Designing a minibinder against a RES domain-containing protein

A histidine on a strand, among loops rich in proline, marks this site on a RES domain-containing protein from Gammaproteobacteria. The starting binder had 84 residues and faced the site with its second and third helices. All structures and binding effects described here were predicted by computation, and none was measured.

Target sequence: MAQRLDRTLTAYRIGDPTGEFPIFDATGSTRHPGRWNDAETPVIYAGEHYSTAMLEKLAHADGLMPPDQHFIQITLPRGLSYEMVTKDHLPDWAAPDCVAAREYGVRWVAEQRSVVLFVPSFVARVEHNVLINPEHREFGKIETSIPHPVWWDRRLFGTD

Starting binder: MKKRIEELLEELYKLLKKLNKEYDADSIFYLKKDVKPILKNKLLSRSAAQYMRNYVKYFKKEFSSKLVEPIEKVLNEIEKEMKK

The two are predicted to dock like this:
């Protein structure tokens, strides 16, 4: 049974505002599925914290500064439905084949259980990522900022 | 994508160009960049439409109402057509 947020929260998504899809869009997740969705299941991925979102980008950057990255703030208002995946209830969530996590996320979307799903972050294991179901009836309650440039500290990329 | 929505997105793009002539702002440029592929691919997702609404809310705070009101009216019509 889905829970309700007891306060307004902010999640963060980083992307290229000149890319093929808007930053706040799920279509890219069907082209390149994440850990929690398949090609038939559009989901918007975000980080619980700005630093979580940054770490997700850095994990895929191969030590190079990602060009043109901007962040959006995603406002999750008080009262919004959510569910939380705990590591104890899904112990195989981090498996490299993503089977357990993907089956969970696909089922969560299909059953319309909540608009938000908090999942463990693979790269920041103490923190969560935020998954948003764009087909959920509460999706219209979510607001975002416009894109703002990400500032990258050069020391993150191993340059002199 | 409905032909009517396509026509409205073309009008939106024209209005964004007009706004961009008055204001050299990245936010206007980014929304134009979001609209262009939608017109090319003829696919307007629910999340993309909602994201455009967030831009228009920002525009209402930042730019002349004279230039933003027509943009908002077009977006209202797009949203109305998507509900049909």
């Amino acid at each position: 049974m889905a829970q309700r947020l007891d306060r307004t929260l902010t999640a963060y998504r980083i992307g290229d505002p000149t890319g093929e899809f808007p930053i706040f869009d799920a279509t890219g997740s069907t082209r390149h599925p994440g850990r929690w969705n398949d090609a038939e299941t559009p989901v918007i991925y975000a980080g619980e914290h700005y630093s979580t979102a940054m770490l997700e980008k850095l994990a895929h950057a191969d030590g190079l500064m990602p060009p043109d990255q901007h962040f959006i703030q995603i406002t999750l208002p008080r009262g919004l439905s959510y569910e939380m995946v705990t590591k104890d209830h899904l112990p195989d969530w981090a498996a490299p084949d993503c089977v357990a996590a993907r089956e969970y996320g696909v089922r969560w979307v299909a059953e319309q259980r909540s608009v938000v799903l908090f999942v463990p972050s693979f790269v920041a294991r103490v923190e969560h990522n935020v998954l948003i179901n764009p087909e959920h009836r509460e999706f219209g309650k979510i607001e975002t900022s416009i894109p703002h440039p990400v500032w990258w500290d050069r020391r993150l990329f191993g340059t002199d | 994508m409905k032909k009517r929505i396509e026509e409205l997105l073309e009008e939106l793009y024209k209005l964004l160009k007009k706004l961009n002539k008055e204001y050299d702002a990245d936010s206007i440029f980014y929304l134009k960049k979001d609209v262009k592929p939608i017109l090319k691919n003829k696919l307007l997702s629910r999340s993309a439409a909602q994201y455009m609404r967030n831009y228009v809310k920002y525009f209402k705070k930042e730019f002349s109402s004279k230039l933003v009101e027509p943009i908002e009216k077009v977006l209202n019509e797009i949203e109305k057509e998507m509900k049909k």

Each variant was made from, and compared with, the best design so far, called the template. Replacements were always in the binder.

1. K57E reversed the charge of a helix 3 lysine that formed a salt bridge with target E143. The variant was predicted to bind far worse. No reliable complex emerged, probably because an attraction had become a repulsion between carboxylates.

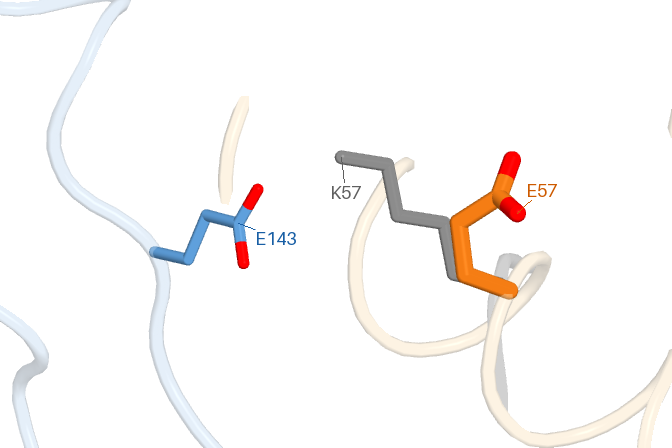
K57E beside target E143, with the old side chain gray, the new one orange and target residues blue. Throughout, dashed lines are the polar contacts of just the one model drawn; the text goes by what most predictions agree on, which may be fewer bonds.

2. Y30N replaced a helix 2 tyrosine that lay against target P17, T18, H70 and P147 and hydrogen-bonded to H70. It scored far below the template, and its placement was uncertain. Asparagine can form hydrogen bonds but probably covered too little of this proline-lined patch.

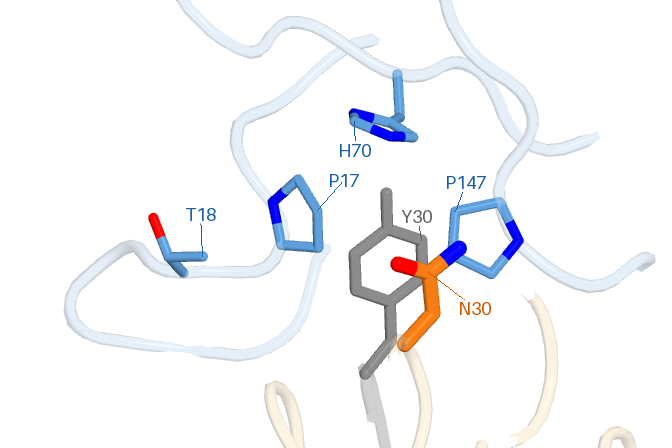
Y30N with target P17, T18, H70 and P147.

3. Y55F removed the hydroxyl from a helix 3 ring resting on target I146 and P147. This was predicted to improve binding, and the variant became the template. F55 kept those contacts, while binder I38 reached target P22 and binder N41 bonded to the target's E20 backbone. The nonpolar patch may suit a ring with no hydroxyl to bury.

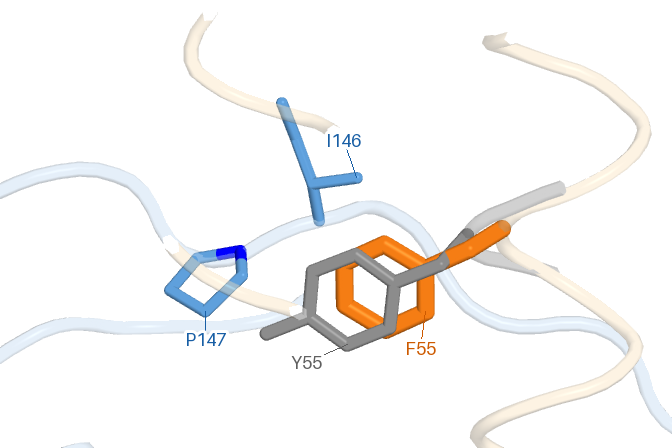
Y55F with target I146 and P147.

4. D26F, R46T and K57Y came together. D26 had grazed target I146, R46 had bonded to the target backbone at P134 and H136, and K57 had paired with target E143. Predicted binding was far weaker, with no dependable pose. Losing the salt bridge was a plausible cause, though the replacements could not be separated.

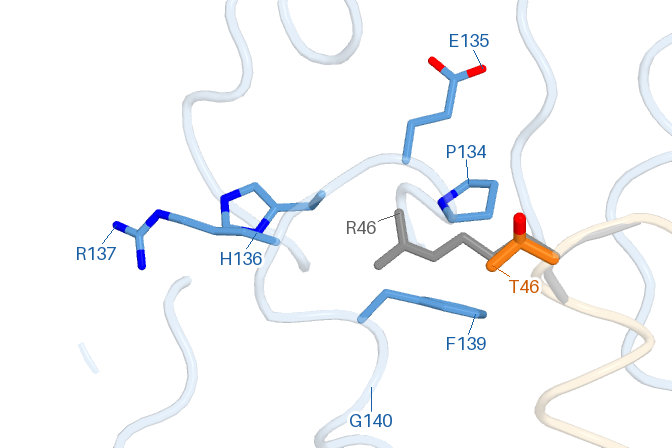
R46T near target P134, H136 and F139, with the variant overlaid on the template's pose.

5. Y58H changed a helix 3 tyrosine that touched target S145 and I146. The variant was predicted to bind more tightly and was carried forward. H58 stayed against I146 and added a hydrogen bond to the target's T144 backbone, suggesting that a smaller ring with polar nitrogens suited this exposed stretch of main chain.

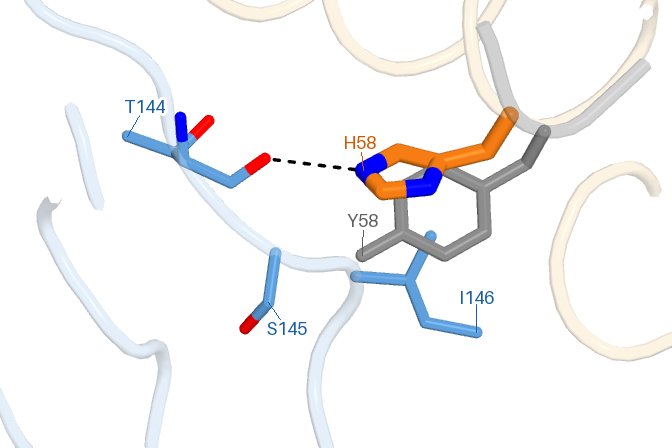
Y58H with target T144, S145 and I146.

6. Y51S shortened a helix 3 residue that nestled among target P22, F24, I72 and T144. It was predicted to impair binding severely. Serine only brushed P22 and F24, and binder Y30 lost its hold on target H70. Removing the ring probably left a hydrophobic hollow unfilled and unsettled the neighboring contacts.

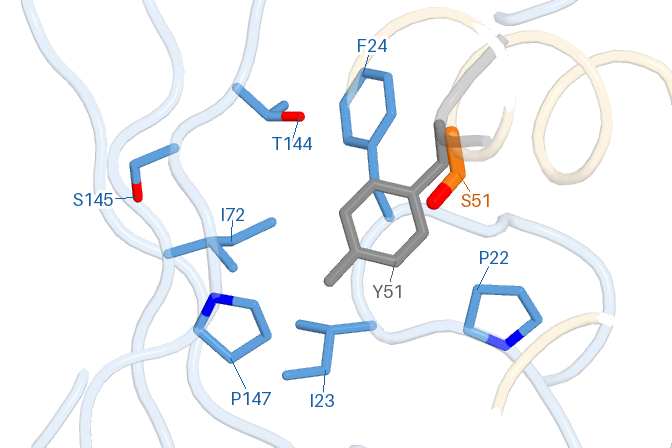
Y51S with target P22, F24, I72 and T144.

7. D34N neutralized a helix 2 aspartate lying against target P22. The variant scored below the template. N34 still touched P22, although binder A48 lost contact with target D25, and binder Y51 with target I72. The local contacts did not explain why the charge should matter.

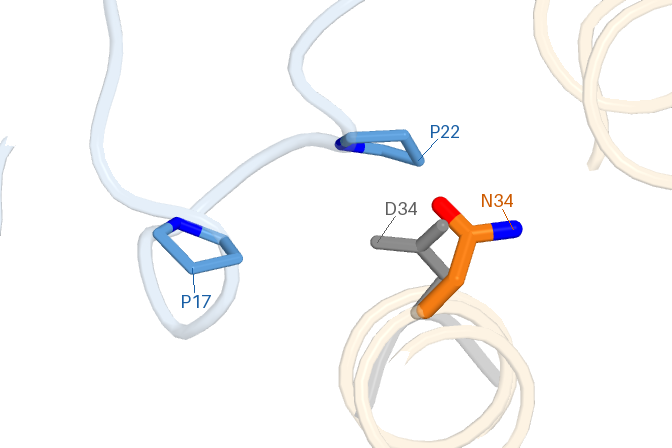
D34N with target P17 and P22.

8. K21R, Y30F and Y51S were combined. K21, in helix 1, had no lasting target contact; Y30 had touched target P17, H70 and P147; and Y51 had filled the hollow by target F24. The combination was predicted to bind far worse and could not be placed reliably. Y51S had been very costly alone, so it could account for the loss.

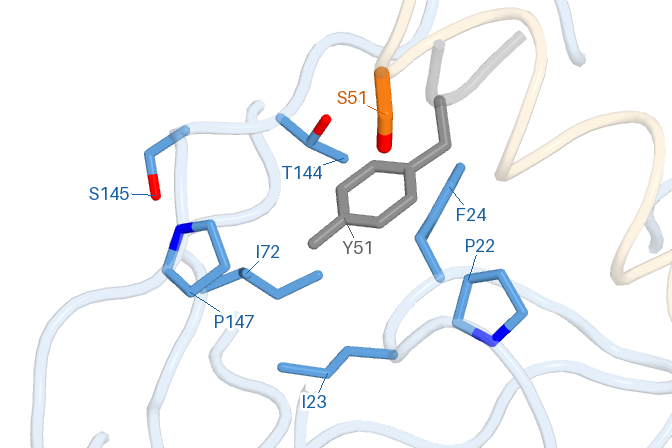
Y51S near target P22, F24, I72 and T144, with the variant overlaid on the template's pose.

9. Y30F alone removed the hydroxyl from the tyrosine that hydrogen-bonded to target H70. Predicted binding was essentially unchanged, and the template stayed. F30 still covered target P17, H70 and P147 without that bond. Set beside Y30N, this suggested that the ring mattered more than its hydroxyl.

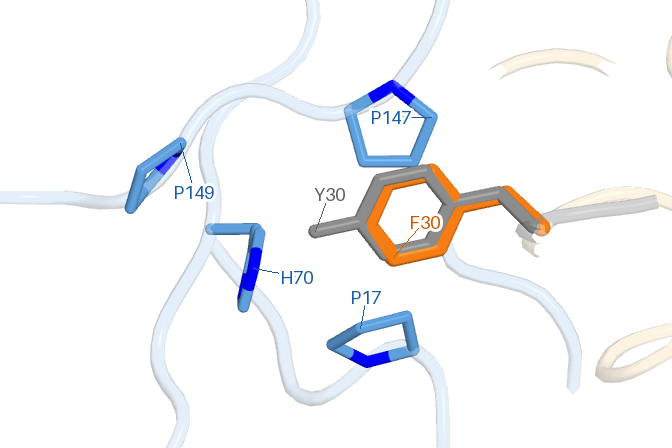
Y30F with target P17, H70, P147 and P149.

10. Y30F was joined by P37N and Q50H. Y30 had met target P17, H70 and P147, and P37 had skimmed target G19 and E20. Q50 had rested on target F139 and G140, bonding to the backbone at F139 and I142. The variant scored above the template and replaced it. N37 bonded to the target's T18 and G19 backbone, H50 kept the packing and the I142 bond, and F30 also touched T18. Since Y30F alone was neutral, the gain probably involved the other replacements, perhaps through N37 offering hydrogen-bond donors that proline lacks.

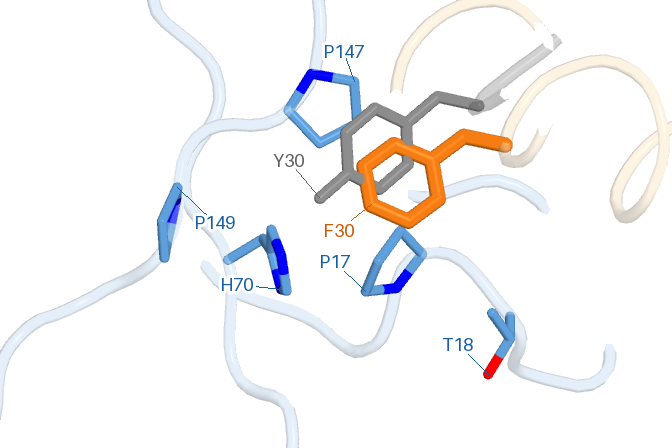
Y30F with target P17, T18, H70 and P147.

11. Y51T put a small, branched side chain where the ring had met target P22, F24 and T144. The variant was predicted to bind much more weakly. T51 touched P22 and bonded to the F24 backbone, but binder N37, N41 and S47 each lost a bond to the target backbone. The new polar contact apparently could not make up for the missing bulk.

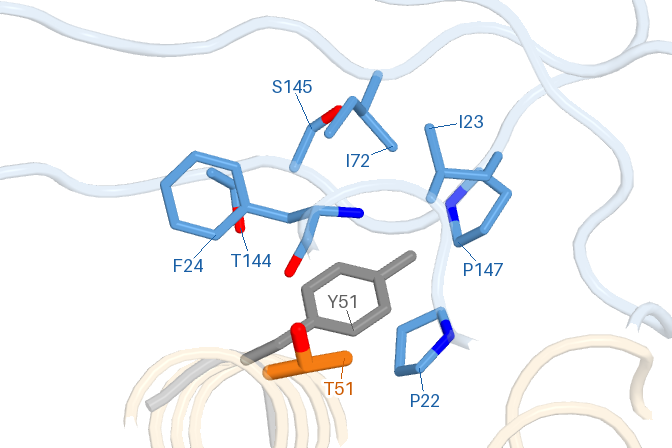
Y51T with target P22, F24 and T144.

12. K33S trimmed a helix 2 lysine that leaned on target T18. It scored about level with the template and was not retained. Serine still touched T18, as did binder F29 now, so neither length nor charge seemed necessary here.

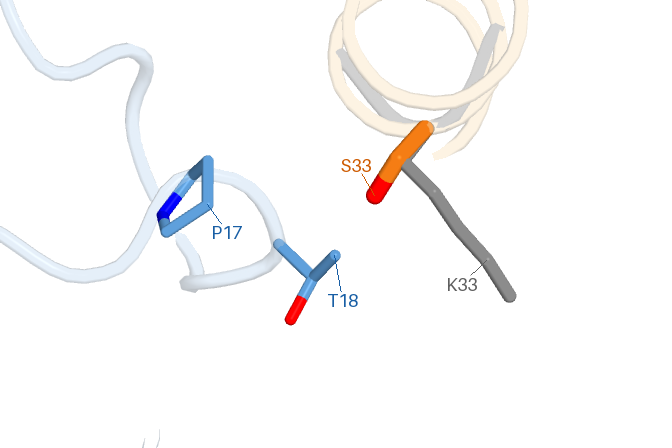
K33S with target P17 and T18.

13. R46K, N54Q and F55Y altered helix 3. R46 had only light contact with the target loop around H136, N54 had touched target E143 and bonded to the T144 backbone, and F55 had covered target I146 and P147. Together they were predicted to impair binding greatly, leaving no trustworthy pose. F55Y undid an earlier gain and glutamine may have been too long for the backbone bond, but individual effects were unresolved.

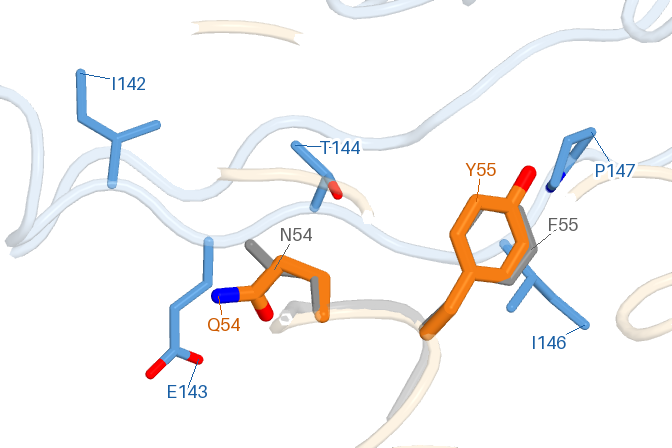
F55Y and N54Q near target E143, T144, I146 and P147, with the variant overlaid on the template's pose.

14. L43S, A48H and H50Q came as a set. Loop residue L43 had grazed target T27, the A48 backbone had bonded to target D25, and H50 had met target F139, G140 and I142. The variant scored far below the template. S43 made no lasting contact, H48 touched target P22 without the D25 bond, and Q50 bonded to the G140 and I142 backbone. Helix 2 also lost contacts, so the bulkier residue at 48 may have shifted the binder, though it was not tested alone.

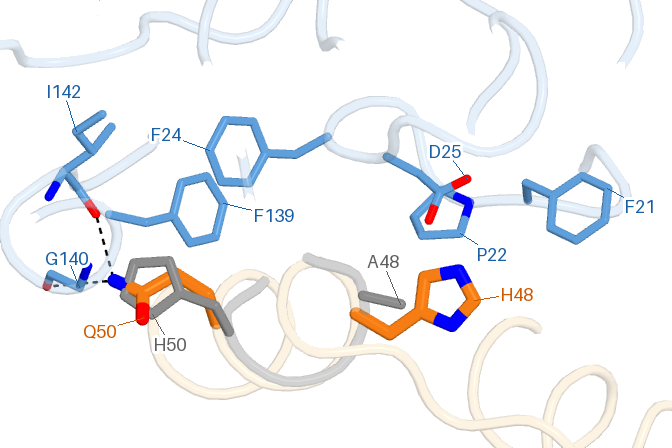
H50Q and A48H with target P22, D25, F139, G140 and I142.

15. Y51K exchanged the ring against target P22, F24 and T144 for a flexible, charged chain. Binding was predicted to be far worse, and no convincing complex formed. Like serine and threonine, lysine lacks a broad flat face, and burying its charge probably added a cost.

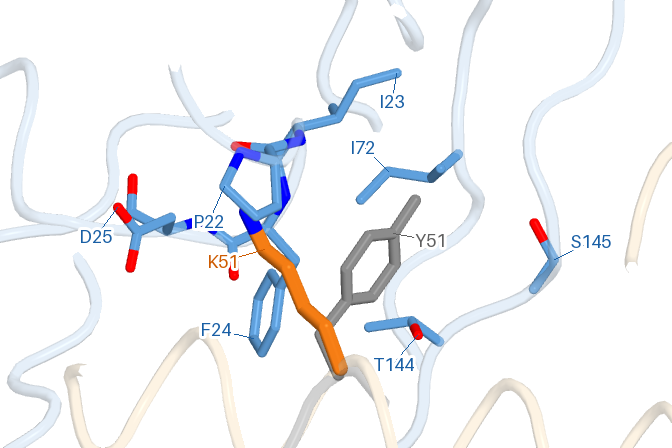
Y51K near target P22, F24 and T144, with the variant overlaid on the template's pose.

16. F30H changed the ring lying on target P17, T18, H70 and P147. Predicted binding hardly moved, and F30 stayed in the template. Histidine kept only P17 and P147, suggesting that an aromatic ring spanning these prolines was enough.

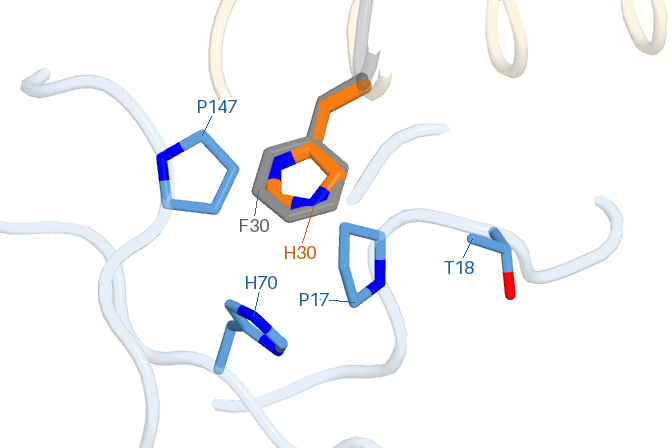
F30H with target P17, T18, H70 and P147.

17. R46Y, F55L and E62K were made together. R46 had brushed the target's H136 loop, F55 had rested on target I146 and P147, and E62 had no persistent target contact. The variant was predicted to bind far more weakly, with its position unresolved. Leucine may have covered the patch less well than a ring, but no single replacement could be blamed.

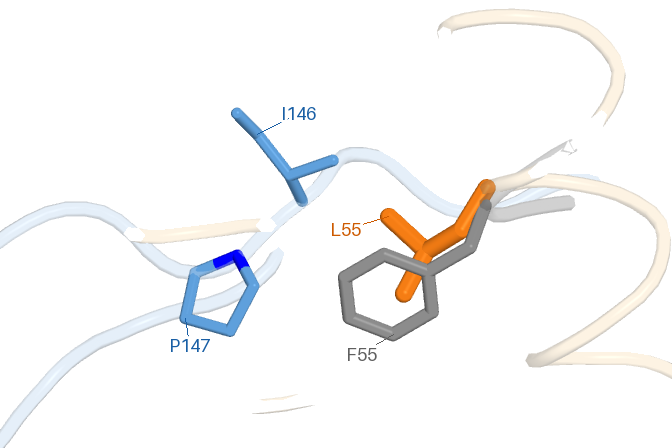
F55L near target I146 and P147, with the variant overlaid on the template's pose.

18. A48E, Y51F and F55H changed the residue whose backbone bonded to target D25, the ring by target F24, and the ring on target I146 and P147. This variant scored far below the template. E48 brought a like charge close to D25, binder S45 lost its D25 bond, and H55 lost P147. F51 kept the tyrosine's contacts and added target I72 and P147, so repulsion and poorer packing at 55 were likelier causes, though neither was isolated.

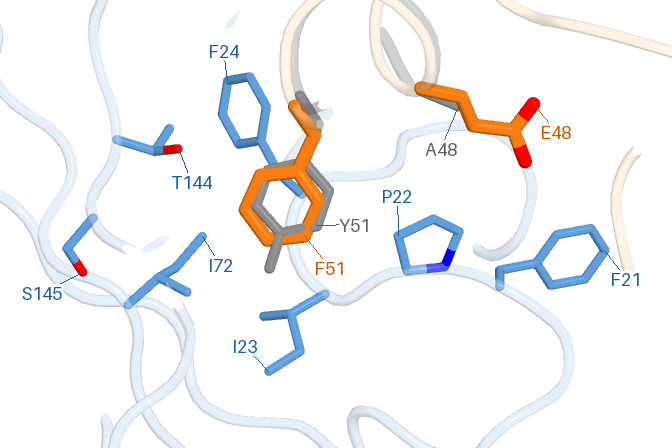
Y51F and A48E with target P22, F24, I72 and T144.

The best design was variant 10, carrying Y30F, P37N, Q50H, Y55F and Y58H. It was predicted to bind far better than the starting binder, with a confidently modelled interface.

Final binder: MKKRIEELLEELYKLLKKLNKEYDADSIFFLKKDVKNILKNKLLSRSAAHYMRNFVKHFKKEFSSKLVEPIEKVLNEIEKEMKK

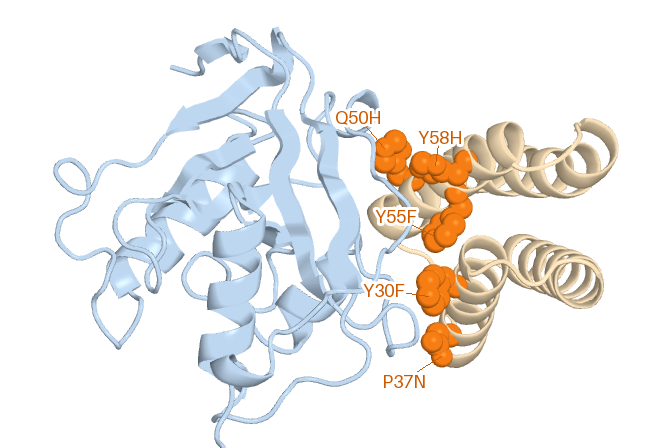
The final complex, with the target pale blue, the binder pale orange and side chains that differ from the start as orange spheres.

The predictions favor a core of aromatic binder residues: tyrosine at 51 against target P22 and F24, phenylalanine at 55 on target I146 and P147, and a ring at 30 between target P17 and P147, where tyrosine, phenylalanine and histidine performed similarly.

Around that core, they favor a positive K57 opposite target E143, H58 bonding to the target's T144 backbone, and aspartate over asparagine at 34. Binder N37 and H50 also reached the target backbone, though their benefit appeared only in combination. Target D25 was held by binder S45, S47 and the A48 backbone, while binder position 33 tolerated serine.

The predictions argue against small or charged side chains at binder position 51, losing the ring at 30, and an acid at 57. Bulk or negative charge at 48 also looked unfavorable, on the weaker evidence of combined replacements.